Substitutions in an antibody Fv against a TFIIS-type domain-containing protein

The target is a TFIIS-type domain-containing protein from Bacillota, or possibly one domain of it.

Target sequence: MEVTDFKALQKWAELPKNIQELIVKNVFCPDCGMTTIVRYTLHNDKAGIVLKGKCKKCGHDVARFVEDE

Starting Fv: VH: QVQLQESGPGLVAPSQSLSITCTVSGFSLKYYTINWVRQPPGKGLEWLGMILPDDLTFYNSALKSRLSISKDNSKSQVFLKMNSLHTDDTARYYCARELKLIFKYWGQGTTLTVSS VL: DIVLTQSPASLSASVGETVTITCRASGNIDGLLAWYQQKQGKSPQLLVYYASNLADGVPSRFSGSGSGTQYSLKINSLQPEDFGSYYCQHHNVNQSTFGGGTKLEIK

In silico complex, binder last:
Amino acid sequence: MEVTDFKALQKWAELPKNIQELIVKNVFCPDCGMTTIVRYTLHNDKAGIVLKGKCKKCGHDVARFVEDE
Amino acid sequence: QVQLQESGPGLVAPSQSLSITCTVSGFSLKYYTINWVRQPPGKGLEWLGMILPDDLTFYNSALKSRLSISKDNSKSQVFLKMNSLHTDDTARYYCARELKLIFKYWGQGTTLTVSS
Amino acid sequence: DIVLTQSPASLSASVGETVTITCRASGNIDGLLAWYQQKQGKSPQLLVYYASNLADGVPSRFSGSGSGTQYSLKINSLQPEDFGSYYCQHHNVNQSTFGGGTKLEIK
Repeated sequence: MEVTDFKALQKWAELPKNIQELIVKNVFCPDCGMTTIVRYTLHNDKAGIVLKGKCKKCGHDVARFVEDE
Repeated sequence: QVQLQESGPGLVAPSQSLSITCTVSGFSLKYYTINWVRQPPGKGLEWLGMILPDDLTFYNSALKSRLSISKDNSKSQVFLKMNSLHTDDTARYYCARELKLIFKYWGQGTTLTVSS
Repeated sequence: DIVLTQSPASLSASVGETVTITCRASGNIDGLLAWYQQKQGKSPQLLVYYASNLADGVPSRFSGSGSGTQYSLKINSLQPEDFGSYYCQHHNVNQSTFGGGTKLEIK
């Protein structure tokens, strides 16, 4: 994981580690379907966090939005 | 407060098409995925499909050819459409808001009867 | 696609008893499993998420457990208000499925 946005890191760190692991394993890749996101960066958003990185299976760019409560 | 409410035609003839609307309040459809679930009388829950914030959709593979989910963010409405209805489509239809892969908030459901 | 096999399909028990409902997945789901209670005529209500986390307001007599392909919901000291139907669910980024359900009747 590489950090792009400190506020995004703070939001991410508040999630329990097991929830973080579930989220990174449940990312959609157009080529592979469900995949794990790797080499990702964290980006702050008003309604949550965006993870941007690569599909573990094929290396395609993938992203996942993580909603605030 | 988060609320979802389904509305639909109630009674529809076989071979016709269905449109059910999920109206939401207390949150924006720009940020949350909405799932559709149905339950035939006396039977279990069956997932139908979902629409993501970016309008990407996924469907139950057994029903995919007959289903379409769309939304209008400005109206806070999600639409479930189903073609070629048959009596087995008689069910209570729910929408639910997803949060981190969990369906915490559900509508009350609306009943569809498919009968000649 | 993941298939969930839930058992038993129906169950009768007395107030005060302990019951266990099981849910078996056709493949590893890594604890991404929820349990719902449904009272007749009502919407499903979340009981447990991520296999073992109790949802807010759910009595501590409910508990979830399991990993891999095997999961269970346990209800200790059964109360009259616990009768109804119970469903397990697996939901991931592009698919969802429910178990067949368990109807719990109080003797």

The site includes a helical patch (Ile19, Leu22), nonpolar strand residues (Phe28, Met34, Phe65, Val66) and an acidic tail (Glu67, Asp68, Glu69). Binder residues are marked VH or VL and numbered sequentially along each chain, while unmarked residues belong to the target. All structures and outcomes here are computed, and none has been measured.

1. Problem: Does VH L99M + VL Y50F improve complementarity with the target? Solution: No, predicted binding worsens. VH Met99 still lies against Glu67 and Glu69, and VL Phe50 against Ile19 and Leu22, so the contacts do not explain the loss. The starting Fv remains the parent sequence, which changes only when a variant improves on it.

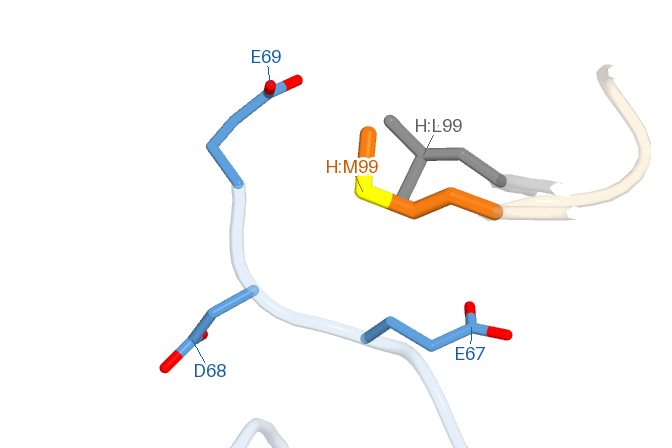
VH L99M beside Glu67, Asp68 and Glu69, with the old side chain gray, the new one orange and target residues blue. Only one of the repeated predictions is pictured each time, with dashes for its possible hydrogen bonds; the text goes by what most predictions agree on, which may be fewer bonds.

2. Problem: Would VH F58V + VL N92S be a step backward? Solution: Yes, modelled binding worsens. VH Val58 lacks the ring that reaches Phe28, and VL Ser92 only grazes Met34, which the asparagine rests against. VL Asn94 picks up Met34, apparently without making up for the smaller side chains.

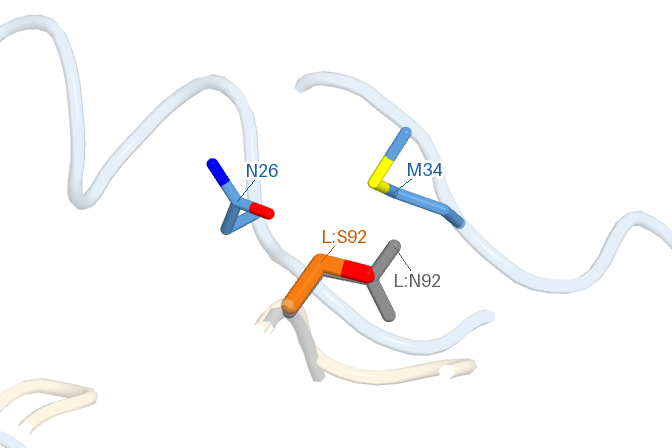
VL N92S with Asn26 and Met34.

3. Problem: Does VH L99F + VH K104H confer improved recognition? Solution: No, predicted recognition is far worse, and the variant cannot be placed reliably. In the parent sequence, VH Leu99 lies along the acidic tail and VH Lys104 forms a salt bridge with Glu69. A mostly neutral histidine probably forfeits that pairing, and phenylalanine may crowd the tail.

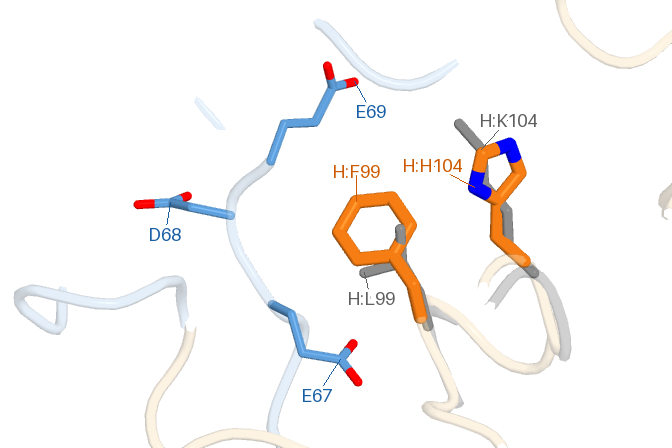
VH L99F + VH K104H near Glu67, Asp68 and Glu69.

4. Problem: Would VH F58V + VL L32N be an affinity-maturing change? Solution: No, predicted affinity stays about flat. VH Val58 again loses Phe28, and VL Val93 loses Val27 and Phe28. In possible compensation, VL Asn32 meets Leu22 where the leucine only brushes Asn26, and VL Asn94 contacts Met34 and hydrogen-bonds to its backbone.

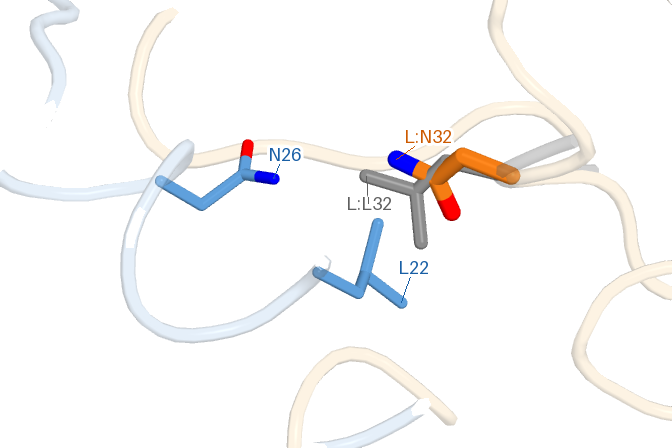
VL L32N with Leu22 and Asn26.

5. Problem: Does VH F58Y + VH L101M improve the fit at the interface? Solution: No, computed binding worsens sharply, and no dependable complex emerges. In the parent sequence, VH Phe58 meets Phe28 and VH Leu101 meets Asn26. Both substitutions are chemically mild, and those contacts do not explain so large a loss.

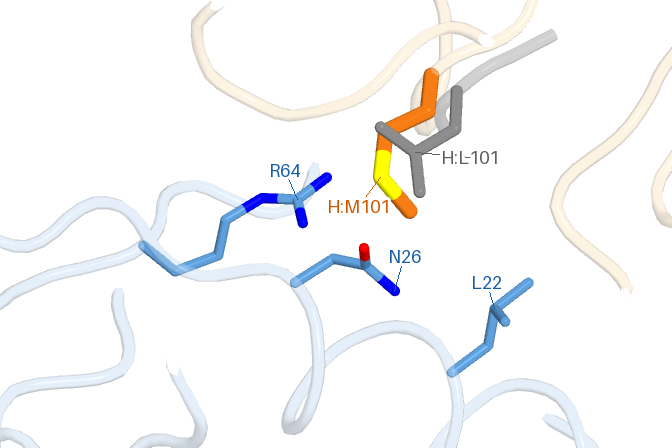
VH L101M with Leu22, Asn26 and Arg64.

6. Problem: Would VH L99Y + VL Y50R set this binder back? Solution: Yes, predicted binding is much worse, with the binder's placement uncertain. VL Tyr50 covers Ile19 and Leu22, a nonpolar patch that probably suits a charge poorly. A bulky ring replacing VH Leu99 beside the tail may also contribute.

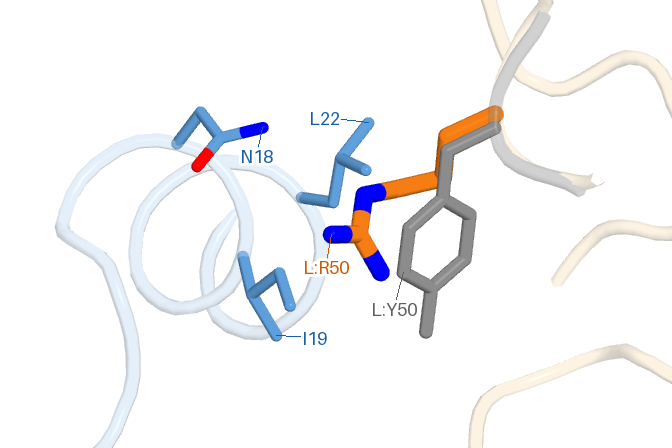
VL Y50R laid onto the parent sequence's pose, near Asn18, Ile19 and Leu22.

7. Problem: Does VL D30V + VL Y50D improve recognition of the target? Solution: No, modelled recognition falls steeply, and the new contacts cannot be trusted. VL Asp30 only skims Leu22, so the likelier cause is a carboxylate replacing the VL Tyr50 ring on the nonpolar helix, though neither substitution is tested alone.

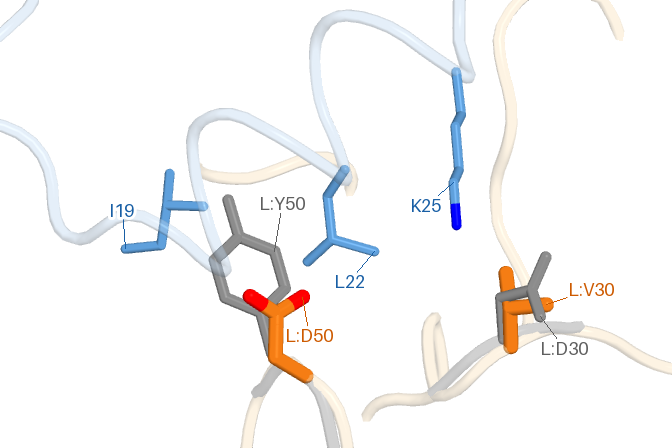
VL D30V + VL Y50D laid onto the parent sequence's pose, near Ile19, Leu22 and Lys25.

8. Problem: Would VH Y31R + VL V93L count as affinity maturation? Solution: No, it greatly erodes predicted affinity and leaves no reliable binding geometry. VH Tyr31 rests on Ala47 and Phe65, while VL Val93 nestles among Asn26, Val27, Phe28 and Met34. Arginine may be a poor stand-in for the ring, or leucine too large for the valine's niche.

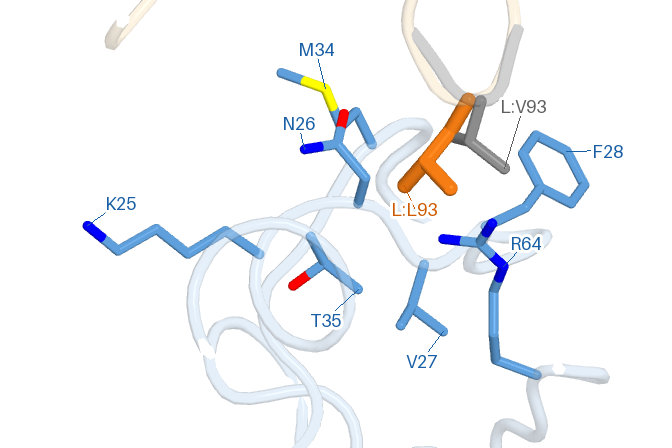
VL V93L laid onto the parent sequence's pose, near Asn26, Val27, Phe28 and Met34.

9. Problem: Does VH K100N + VL N92E improve complementarity? Solution: No, predicted binding is far worse. VH Asn100 keeps the backbone hydrogen bonding with Glu67 but loses Leu15 and Val66, suggesting that lysine's long aliphatic stem matters. VL Glu92 still touches Met34, though its charge may be unwelcome there.

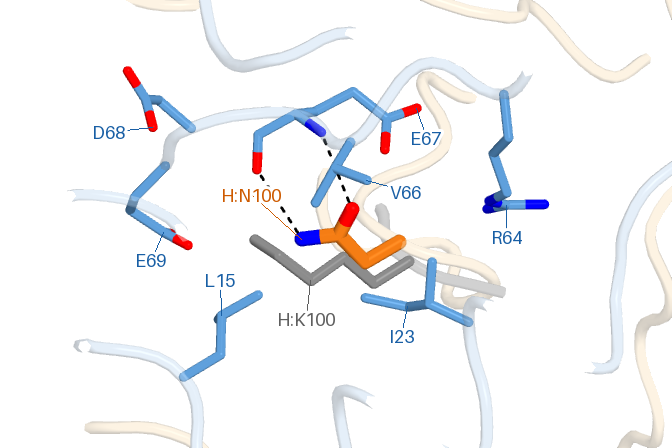
VH K100N with Leu15, Val66 and Glu67.

10. Problem: Would VH K100I + VH K104N be a step backward? Solution: Yes, a large one in computed binding, and the complex is poorly defined. Both lysines face the acidic tail, so replacing them probably weakens the attraction to it and removes the salt bridge from VH Lys104 to Glu69.

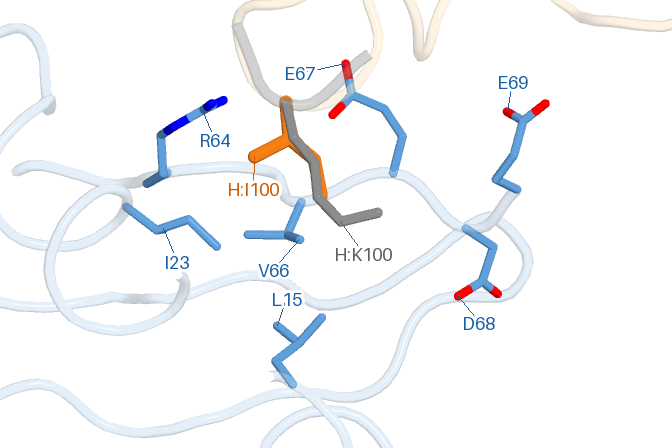
VH K100I with Leu15, Val66, Glu67 and Glu69.

11. Problem: Does VH L56S + VH L99D confer better recognition? Solution: No, predicted recognition worsens greatly. VH Ser56 gives up the leucine's contact with Phe28. VH Asp99 loses Glu69 and scarcely reaches Glu67, plausibly because like charges repel.

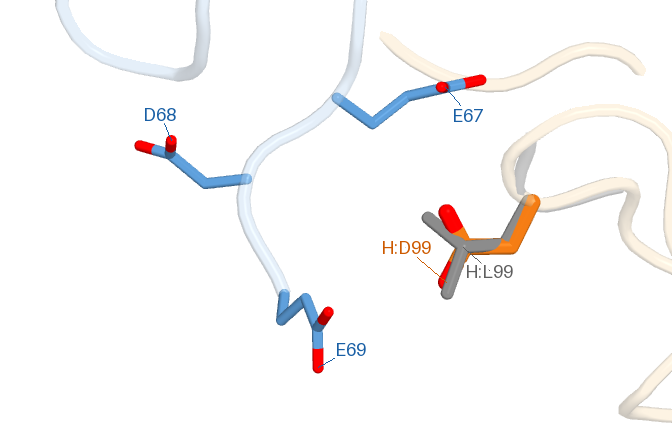
VH L99D beside Glu67, Asp68 and Glu69.

12. Problem: Would VH K100R + VL N94M be an affinity-maturing change? Solution: Yes, it matures predicted affinity. VH Arg100 loses Leu15 but keeps Val66 and the backbone hydrogen bonding, leans on Glu67 and adds a salt bridge with Glu69. VL Met94 settles against Phe28, Gly33 and Met34, which asparagine only grazes. Either gain may be responsible, despite VH Glu98 now lying near the like-charged Glu67. This variant becomes the parent sequence.

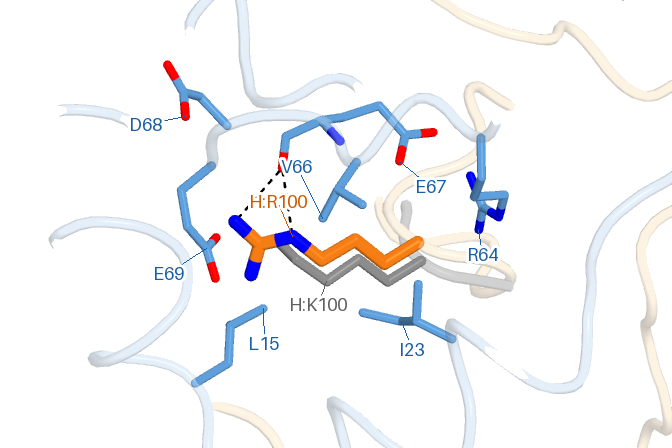
VH K100R with Leu15, Val66, Glu67 and Glu69.

13. Problem: Does VH R100Q + VL M94Y improve the fit with the target? Solution: No, modelled binding worsens. VH Gln100 keeps Val66 and the backbone hydrogen bonding but loses the Glu69 salt bridge and the packing against Glu67. VL Tyr94 touches the same residues as methionine, and VH Leu101 gains Arg64, so the missing charge is the likelier cause.

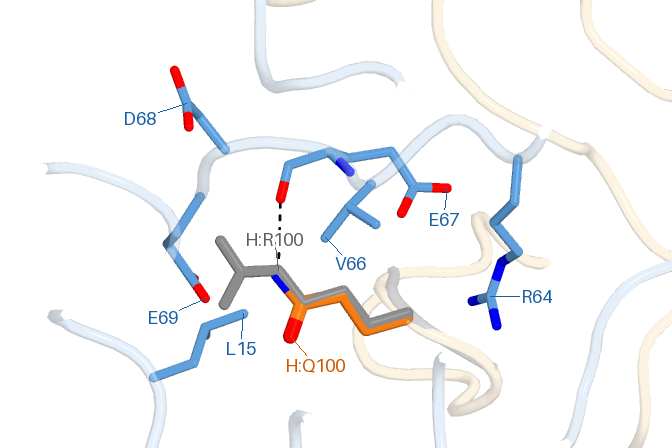
VH R100Q with Val66, Glu67 and Glu69.

14. Problem: Would VH Y32N + VH L99I set this binder back? Solution: No, the prediction is more like standing still. VH Asn32 only brushes Glu67, and VH Ile99 keeps Glu69 but loses Glu67. VH Arg100 also stops leaning on Glu67, while VH Tyr31 gains Asp45. Some packing around Glu67 seems dispensable.

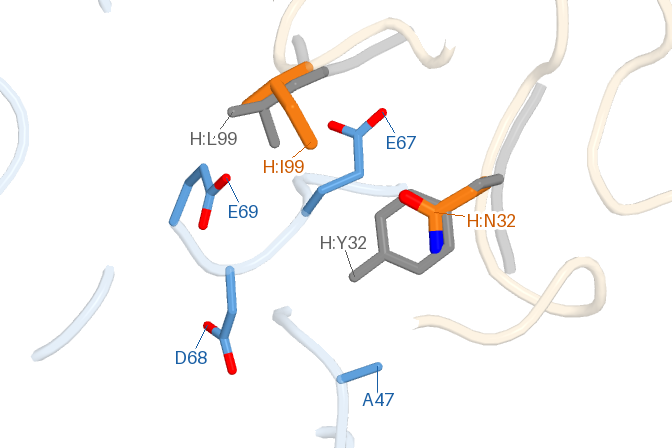
VH Y32N + VH L99I with Ala47, Glu67, Asp68 and Glu69.

15. Problem: Does VH Y32F + VL N92I confer improved recognition? Solution: No; predicted recognition is essentially unaffected. VH Phe32 holds Glu67 without the hydroxyl, and VL Ile92 keeps Met34 and adds Asn26. Glu67 is relieved of its closeness to VH Glu98 but loses packing from VH Arg100, so small effects may cancel.

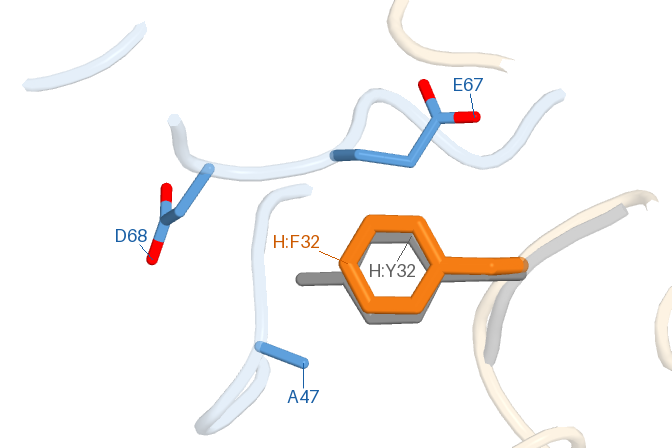
VH Y32F with Ala47, Glu67 and Asp68.

16. Problem: Would VH K30T + VH P53R count as affinity maturation? Solution: Yes, predicted affinity rises. VH Pro53 makes no lasting contact, whereas VH Arg53 forms a salt bridge with Asp45 and lies against Phe65. Elsewhere, VL Val93 gains Arg64 and VH Arg100 loses its packing against Glu67. VH position 30 stays clear of the target with either residue, so the new arginine probably drives the gain, though it is not tested alone. Both substitutions are kept.

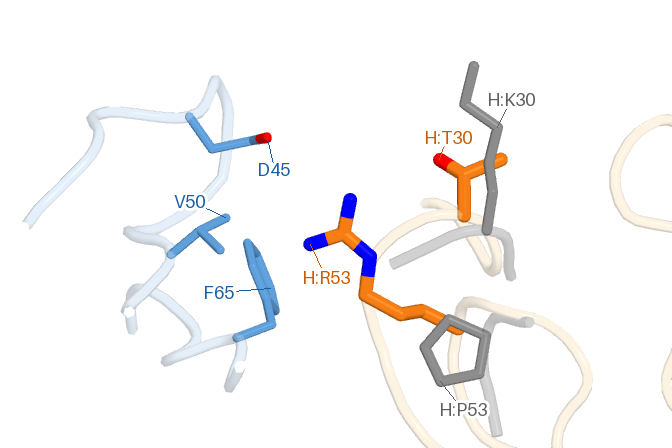
VH K30T + VH P53R with Asp45, Val50 and Phe65.

The best design carries VH K30T + VH P53R + VH K100R + VL N94M and is predicted to bind far better than the starting Fv, with a confidently modelled interface.

Final Fv: VH: QVQLQESGPGLVAPSQSLSITCTVSGFSLTYYTINWVRQPPGKGLEWLGMILRDDLTFYNSALKSRLSISKDNSKSQVFLKMNSLHTDDTARYYCARELRLIFKYWGQGTTLTVSS VL: DIVLTQSPASLSASVGETVTITCRASGNIDGLLAWYQQKQGKSPQLLVYYASNLADGVPSRFSGSGSGTQYSLKINSLQPEDFGSYYCQHHNVMQSTFGGGTKLEIK

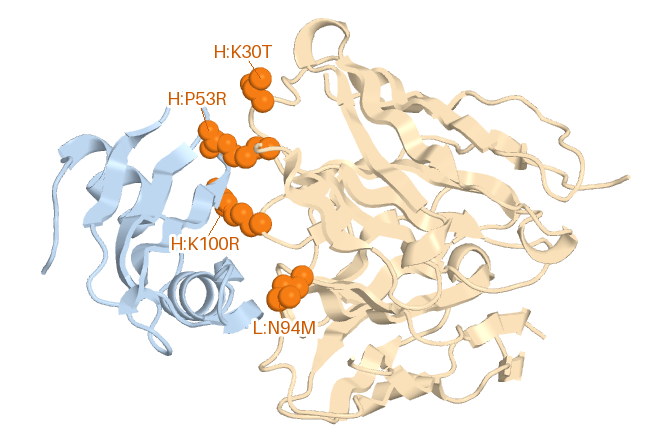
The whole final complex, with the target pale blue, the binder pale orange and side chains that differ from the start as orange spheres.

What does this target want from a binder? Because the substitutions come in pairs, preferences at single positions are inferences. The predictions favor long, positive side chains facing its acids: VH Arg100 and VH Lys104 at Glu69, and VH Arg53 at Asp45. They also favor nonpolar or aromatic cover elsewhere: VH Tyr31 on Ala47 and Phe65, VL Tyr50 on Ile19 and Leu22, VH Leu101 at Asn26, and VH Leu56, VH Phe58, VL Val93 and VL Met94 around Phe28. VH position 99 does best with leucine or isoleucine, while VH position 32 appears tolerant.

The predictions disfavor variants that remove the positive charges near the tail, put a ring or an acid at VH position 99, or place either charge at VL position 50.